Target, a TonB C-terminal domain-containing protein from Sphingomonas: MLVLTALAFLAQEEPDQTVTTAPRPIHGEPWITDRDYPPEAGRNRVRTTVRIALQVGEEGEVTGCRIIRSGGTRLLDHETCRLVSKRARFTPAIGPAGSFTAEYQTTIHWPPRARR

Starting design, a 93-residue minibinder: MEKEVKIFIDEDGNLWVVIEFPPERRETEDGIEYLYRDVLFVYDPKTKEARYTVFELKKEAEDAEEYIIYSEEEYYPKNLEELLKKVKEFLKQ

Predicted structure:
């Protein structure tokens, strides 16, 4: 009967070392308000989005911000990263050896969408 | 190419000054980088609070949509006079 060899094989299988938990925002989005919209020429506030990648450190703080897709001006992009970096908080990424630095990608809407 | 200066008044009456320096082309071990420096100044006349932020960013092509803000340092001058002193300092260089 081959059942015992199958159990021995399963018992020797190494645990998956790649199991991880992604960073998760603690209070959720949005991190910006309508009043945060920069004065980009005092015109009607054009609806746009900025897609960003946030570097989330081992303590859940934002330690970096990368622009994936510009919202149309560097001013808007800068304010997006500045405000989100100050206001967003995360549970950190968790792997087999504990917390580690990882990326969180998101799209920031200008003006912000209402919370549901 | 010369720096660009933009000045705005927002809906709350805040003064914004934006200085965009011309890019620097740099050759690195990993290829060509285009380095930009932008300085944003904001003054709220109601609270008399002032701040400015120095952004340094890099692109792998001048027309790239994707870029990294690799430095973002924010400062809080005590008043408008100190803020304007910093504006003048950046305009000289």
């Amino acid at each position: 009967m081959l059942v015992l060899t199958a159990l021995a094989f399963l018992a020797q299988e190494e645990p998956d070392q790649t199991v991880t938990t992604a960073p998760r925002p603690i209070h959720g989005e949005p991190w910006i308000t309508d009043r945060d919209y920069p004065p980009e020429a005092g015109r009607n506030r054009v609806r746009t989005t900025v897609r960003i990648a946030l570097q989330v450190g081992e303590e859940g703080e934002v330690t970096g911000c990368r622009i994936i897709r510009s919202g149309g001006t560097r001013l808007l992009d800068h304010e997006t990263c500045r405000l989100v970096s100050k206001r967003a908080r995360f549970t950190p990424a968790i792997g087999p050896a504990g917390s580690f630095t990882a990326e969180y990608q998101t799209t920031i809407h200008w003006p912000p969408r209402a919370r549901r | 190419m010369e720096k660009e200066v933009k000045i705005f008044i927002d809906e709350d009456g805040n003064l914004w000054v934006v200085i965009e320096f011309p890019p620097e082309r740099r050759e690195t071990e990993d290829g060509i980088e285009y380095l930009y420096r932008d300085v944003l100044f904001v003054y709220d006349p109601k609270t008399k609070e002032a701040r400015y932020t120095v952004f340094e960013l890099k692109k792998e092509a001048e027309d790239a949509e994707e870029y990294i803000i690799y430095s973002e340092e924010e400062y809080y001058p005590k008043n408008l006079e100190e803020l304007l002193k910093k504006v003048k300092e950046f305009l000289k260089q």

The site centres on a target helix bearing Arg74, Leu75, His78, Glu79 and Arg82, against which the binder lays its strands. The target's Pro38 to Ala41 loop meets binder Phe8 and Trp16, while its Cys65 to Ile68 strand pairs with the backbone of binder Tyr67. All structures and binding effects described here come from computational prediction, and none has been measured in a laboratory.

Each step mutates the parent sequence, meaning the best design so far.

The first step is L57F+I68E, and computed binding goes up. In the binder's fifth strand, Leu57 only grazes target Arg74 and His78, whereas Phe57 rests against both. In the sixth strand, Glu68 keeps little of the contact that isoleucine makes with target Arg66. A flat ring suits arginine and histidine, so Phe57 may be helping, but neither mutation is tested alone. Both are carried forward.

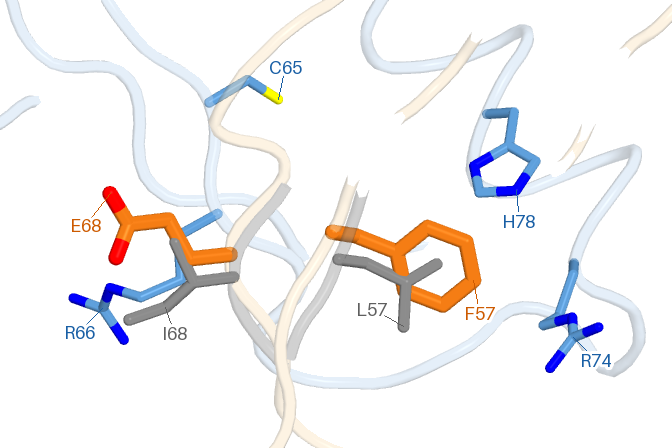
L57F+I68E with target Cys65, Arg66, Arg74 and His78, showing old side chains in gray, new ones in orange and target residues in blue. Dashes in these pictures mark polar contacts in a single prediction; the text counts only contacts that most of the models share.

With W16Y+Y36K, the design scores far below the parent sequence. Binder Trp16, in the second strand, covers target Pro38, Pro39, Leu75 and Glu79, while binder Tyr36, in the fourth, lightly touches target Arg74. The variant cannot be placed reliably on the target. A smaller ring at 16 or a positive charge near Arg74 could each be responsible.

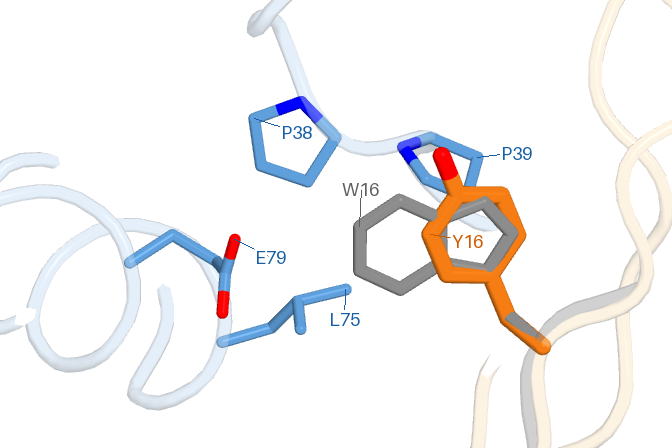
W16Y, laid onto the parent's pose, with target Pro38, Pro39, Leu75 and Glu79.

L40V+F55R sends computed binding sharply down. In the fourth strand, the shorter Val40 keeps target Leu75 but no longer reaches Glu79. In the fifth, Phe55 lies against target His78 and Arg82; Arg55 retains His78 and pairs with Glu79, but brings a positive charge close to Arg82. Binder Asp38 also loses its hydrogen bond to His78. Repulsion and poorer packing may both contribute.

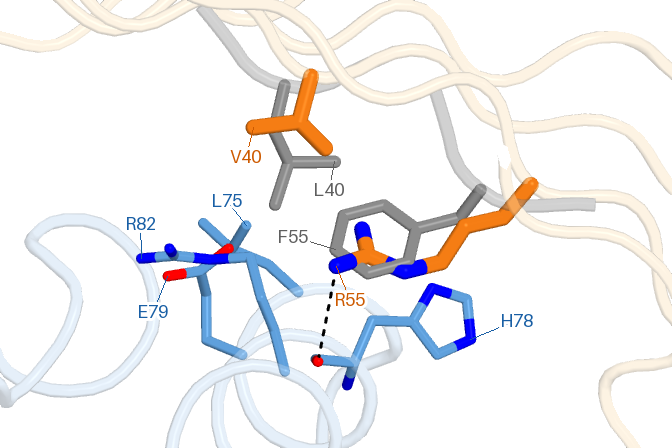
L40V+F55R beside target Leu75, His78, Glu79 and Arg82.

Next comes Y67V, which is expected to give a weaker binder. Tyr67, in the sixth strand, meets target Ile67 through both packing and a backbone hydrogen bond, and also hydrogen-bonds to target Asp77. With valine the binder shifts, position 67 touches target His78 instead, and salt bridges to target Glu79 and Arg66 disappear. The tyrosine therefore seems to help set the binder's orientation.

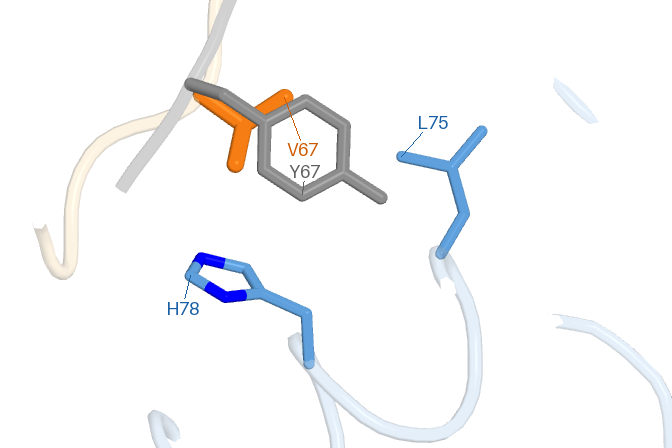
Y67V, with the old binder laid onto the new pose, near target Leu75 and His78.

F55Y scores below the parent sequence. The tyrosine stays against target His78 and hydrogen-bonds to its backbone, but packing with target Arg82 is lost, and binder Leu40 parts from target Glu79. A hydroxyl must give up water to enter an interface, and here the new bond apparently fails to repay that cost and the lost packing.

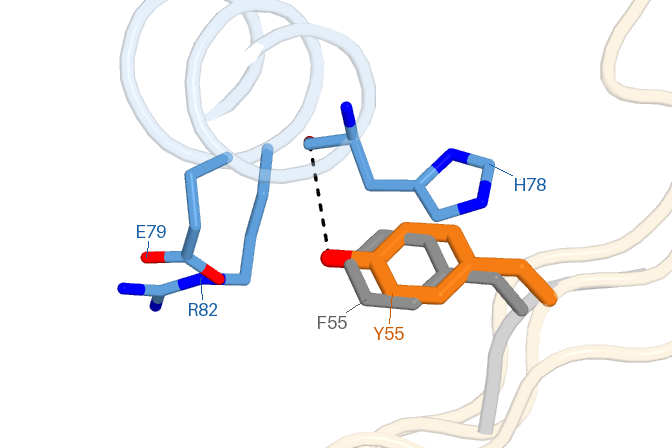
F55Y with target His78, Glu79 and Arg82.

The loop mutation E11N leaves computed binding about the same. Binder Glu11 forms a salt bridge with target Arg45, while the shorter, neutral asparagine just brushes target Gly42 and Arg45. The bridge appears to be worth little, as is common for charge pairs at an interface's edge. The parent sequence is retained.

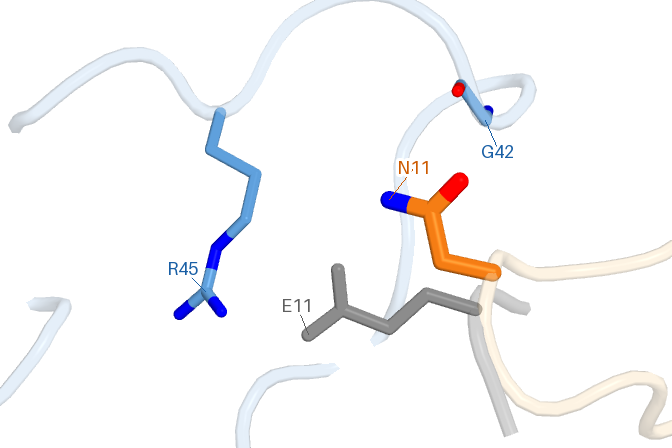
E11N near target Gly42 and Arg45.

With V18F, the design is expected to be a stronger binder. Val18, in the second strand, scarcely reaches target Leu75. Phenylalanine extends to target Arg74, Leu75 and His78, probably filling space that valine leaves open against the helix. Binder Glu66 loses a contact with target Ile68, but the balance is favorable, and Phe18 joins the parent sequence.

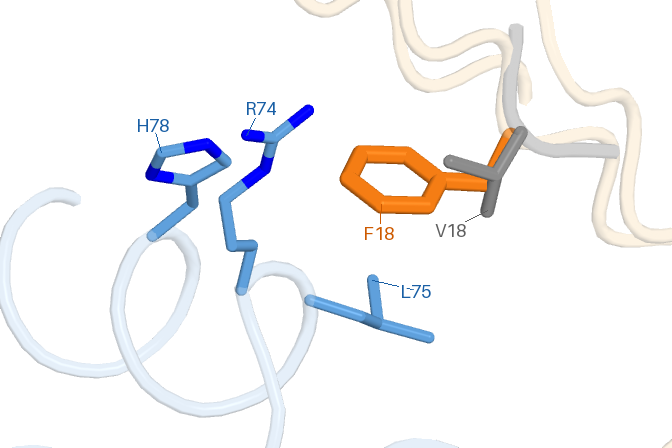
V18F with target Arg74, Leu75 and His78.

F8L+E11M scores level with the parent sequence and is not adopted. In the first strand, Leu8 keeps phenylalanine's contacts with target Pro39 and Glu40 and gives up Ala41. Binder Glu11 only skims target Arg45 in this parent, and methionine does likewise. This target loop seems to accept a somewhat smaller hydrophobic partner.

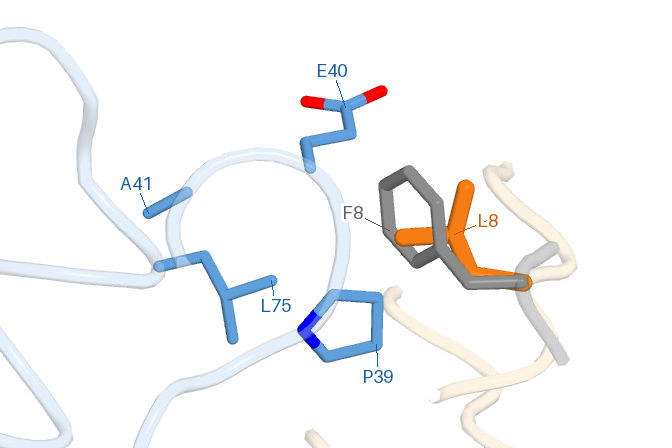
F8L beside target Pro39, Glu40, Ala41 and Leu75.

Under R51L+Y76F, computed binding goes down. Arg51, in the fifth strand, forms a salt bridge with target Glu79 despite lying near target Arg82, and binder loop residue Tyr76 grazes target Lys86. Neither replacement holds a consistent contact, and binder Trp16 loses Glu79 too. The missing bridge is a plausible cause, though the two mutations are not separated.

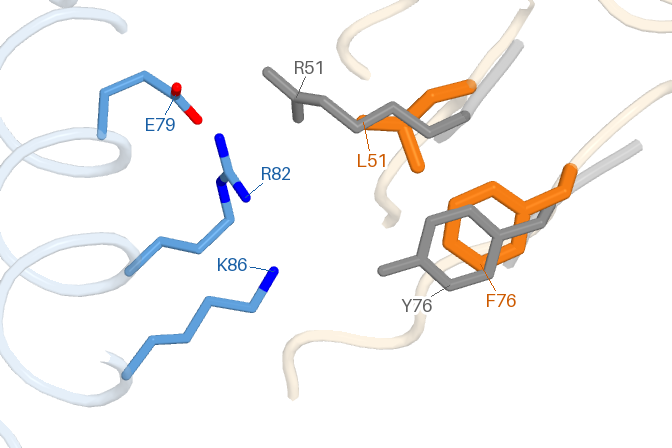
R51L+Y76F with target Glu79, Arg82 and Lys86.

The D10I+R51Q variant is expected to be a weaker binder. In the first strand, Ile10 sits against target Pro39 as aspartate does. Gln51 is polar but uncharged, so it forfeits the bridge to target Glu79 and merely brushes Arg82. Both steps that remove Arg51 lose ground, suggesting that its charge matters, although each includes a second mutation.

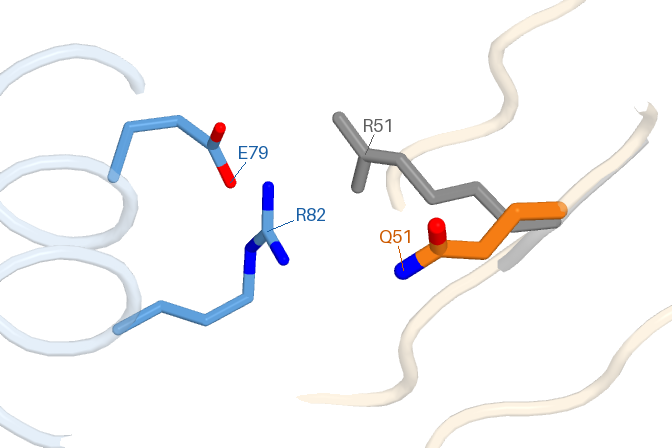
R51Q near target Glu79 and Arg82.

D10G+E66Q makes no appreciable difference to computed binding. Lacking a side chain, Gly10 keeps only faint contact with target Pro39. In the binder loop before the sixth strand, Gln66 trades a salt bridge with target Arg66 for packing against target Ile68. Neither original contact looks essential, and the parent sequence stands.

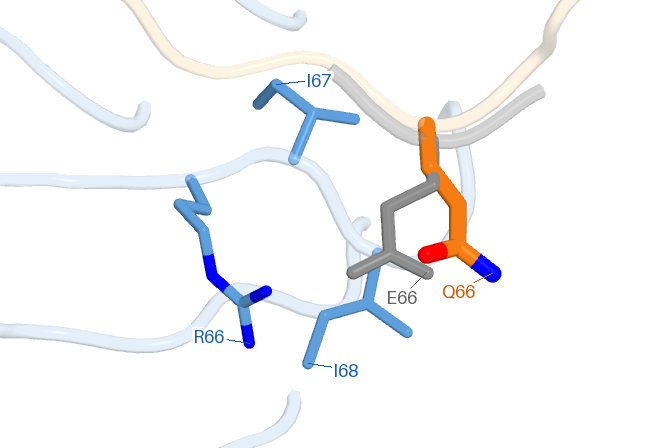
E66Q with target Arg66, Ile67 and Ile68.

D38Y scores far below the parent sequence. Asp38, in the fourth strand, forms a salt bridge with target Arg74 and both touches and hydrogen-bonds to target His78. With tyrosine, no dependable arrangement of the complex emerges. The likely reading is that a short acidic group serves both partners, while a bulky neutral ring removes the charge and may crowd the helix.

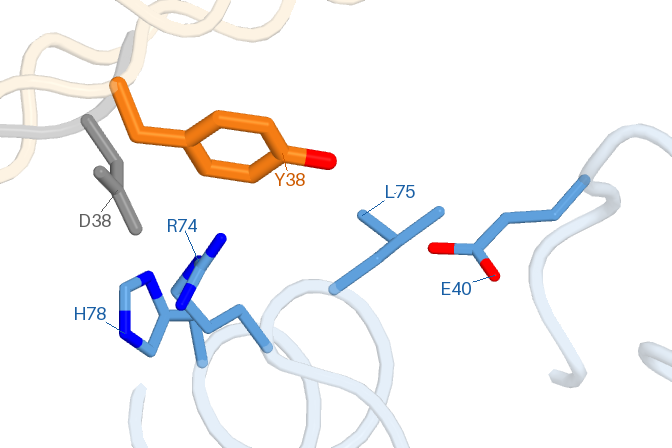
D38Y with target Glu40, Arg74, Leu75 and His78.

After E66D, computed binding is essentially unchanged. Aspartate keeps the charge on a shorter side chain, losing the bridge to target Arg66 and lying against target Ile68 instead. This single mutation supports the inference that the bridge is dispensable. It is not carried forward.

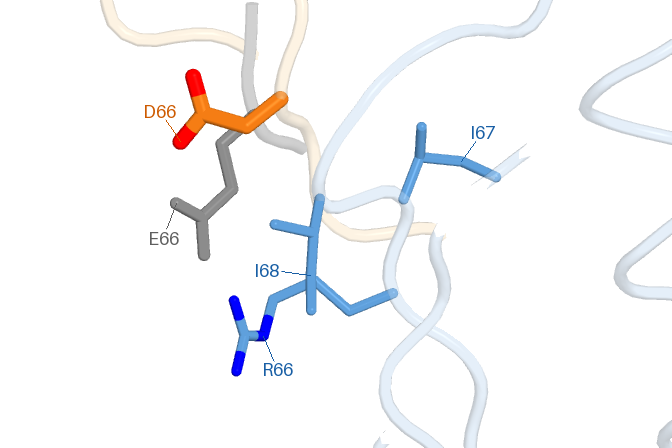
E66D beside target Arg66, Ile67 and Ile68.

E20P brings computed binding down. Glu20, in the second strand, lies along target Arg74 and pairs with its charge, whereas proline hardly touches it. Nearby binder Phe18 also loses target Arg74 and Leu75, although binder Glu11 regains its bridge to target Arg45. Proline has no backbone amide hydrogen and fits strands poorly, so local distortion may add to the loss of charge.

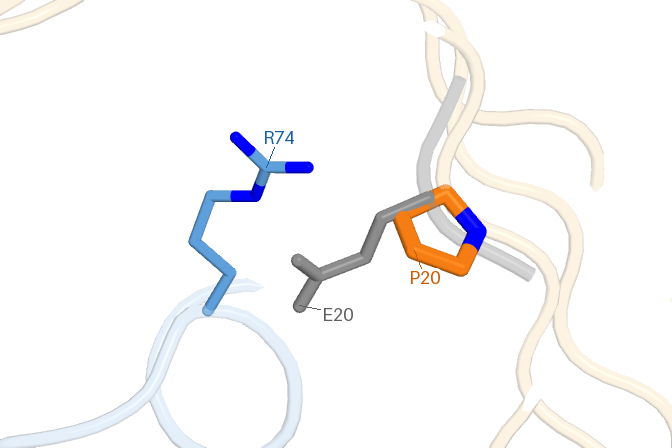
E20P next to target Arg74.

E72F scores above the parent sequence. Glu72, in the sixth strand, touches target Arg82 without forming a salt bridge. Phenylalanine keeps that contact and adds target Ser85, while binder Ile69 gains target Ile67 and binder Glu66 regains target Ile68. A broad ring plausibly covers this part of the helix better than an unpaired acid. Phe72 is carried forward.

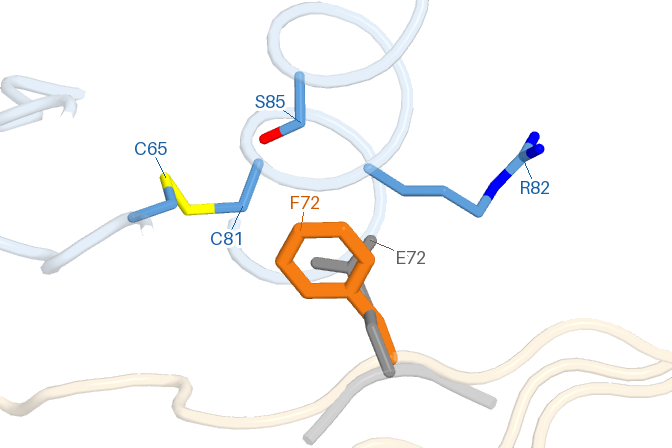
E72F with target Cys65, Cys81, Arg82 and Ser85.

F55Y, now made alongside Phe18 and Phe72, scores about the same as the parent sequence. This time tyrosine preserves the packing with both target His78 and Arg82, and its hydrogen bond goes to target Glu79. Keeping Arg82 may explain why the earlier penalty vanishes: a mutation's effect can depend on its surroundings. Phe55 stays.

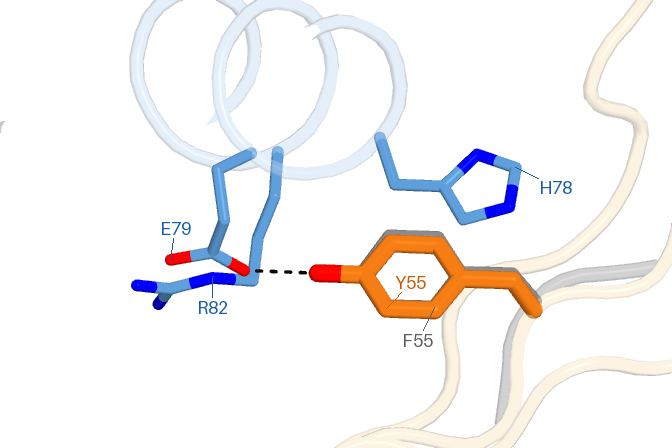
F55Y beside target His78, Glu79 and Arg82.

With F55L+E66G, a weaker binder is expected. Leu55 touches target His78 but loses Arg82. Gly66 drops the bridge to target Arg66 and only grazes target Ile67 and Ile68. Binder Ile69 also loses its backbone hydrogen bond to target Cys65 and its packing with target Ile67 and His78. The missing ring, a more flexible loop or both could account for the decline.

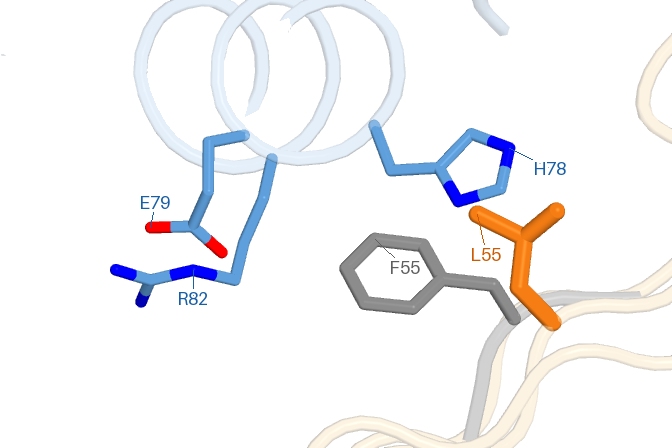
F55L with target His78, Glu79 and Arg82.

F55R on its own takes computed binding far down. Arginine still touches target His78, but gives up the packing with Arg82 and sits near the like charge of target Arg74. Binder Asp38 and Phe57 both lose packing against His78. The mutation is thus costly even without L40V, probably because it puts a positive charge in place of a ring on a patch flanked by arginines.

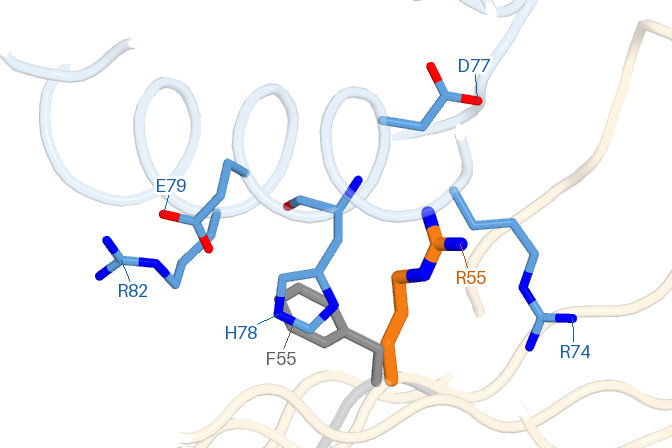
F55R among target Arg74, Asp77, His78, Glu79 and Arg82.

The best design overall carries V18F+L57F+I68E+E72F. It scores far above the starting design, and its interface is predicted with confidence.

Final sequence: MEKEVKIFIDEDGNLWVFIEFPPERRETEDGIEYLYRDVLFVYDPKTKEARYTVFEFKKEAEDAEEYEIYSFEEYYPKNLEELLKKVKEFLKQ

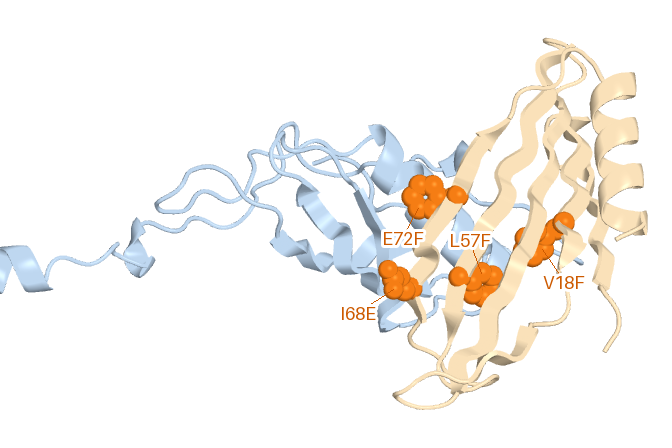
The final complex, with the target pale blue, the binder pale orange and side chains that differ from the start as orange spheres.

The predictions favor a binder that covers the target helix with aromatic side chains. Phenylalanine at binder position 18 meets target Arg74, Leu75 and His78, and at 72 it meets target Arg82 and Ser85; each raises computed binding as a single mutation. Binder Phe57 fits the pattern, though its gain is shared with I68E. Position 55 does best with a ring that touches both target His78 and Arg82, which phenylalanine does more consistently than tyrosine.

Around these rings, the favored designs match the helix's charges. Binder Asp38 and Glu20 face target Arg74, with Asp38 also bonding to target His78, and, on less direct evidence, binder Arg51 is worth keeping opposite target Glu79. Binder Tyr67 and Ile69 hold the target strand through backbone hydrogen bonds. Trp16 and Leu40 are also prudent to keep in the binder, although each is changed only in combination. Binder positions 8, 10, 11 and 66 tolerate at least some substitutions, and the salt bridges from the latter two appear to add little.

The predictions argue against arginine at binder position 55, a bulky neutral residue at 38, proline at 20 and a small branched side chain at 67.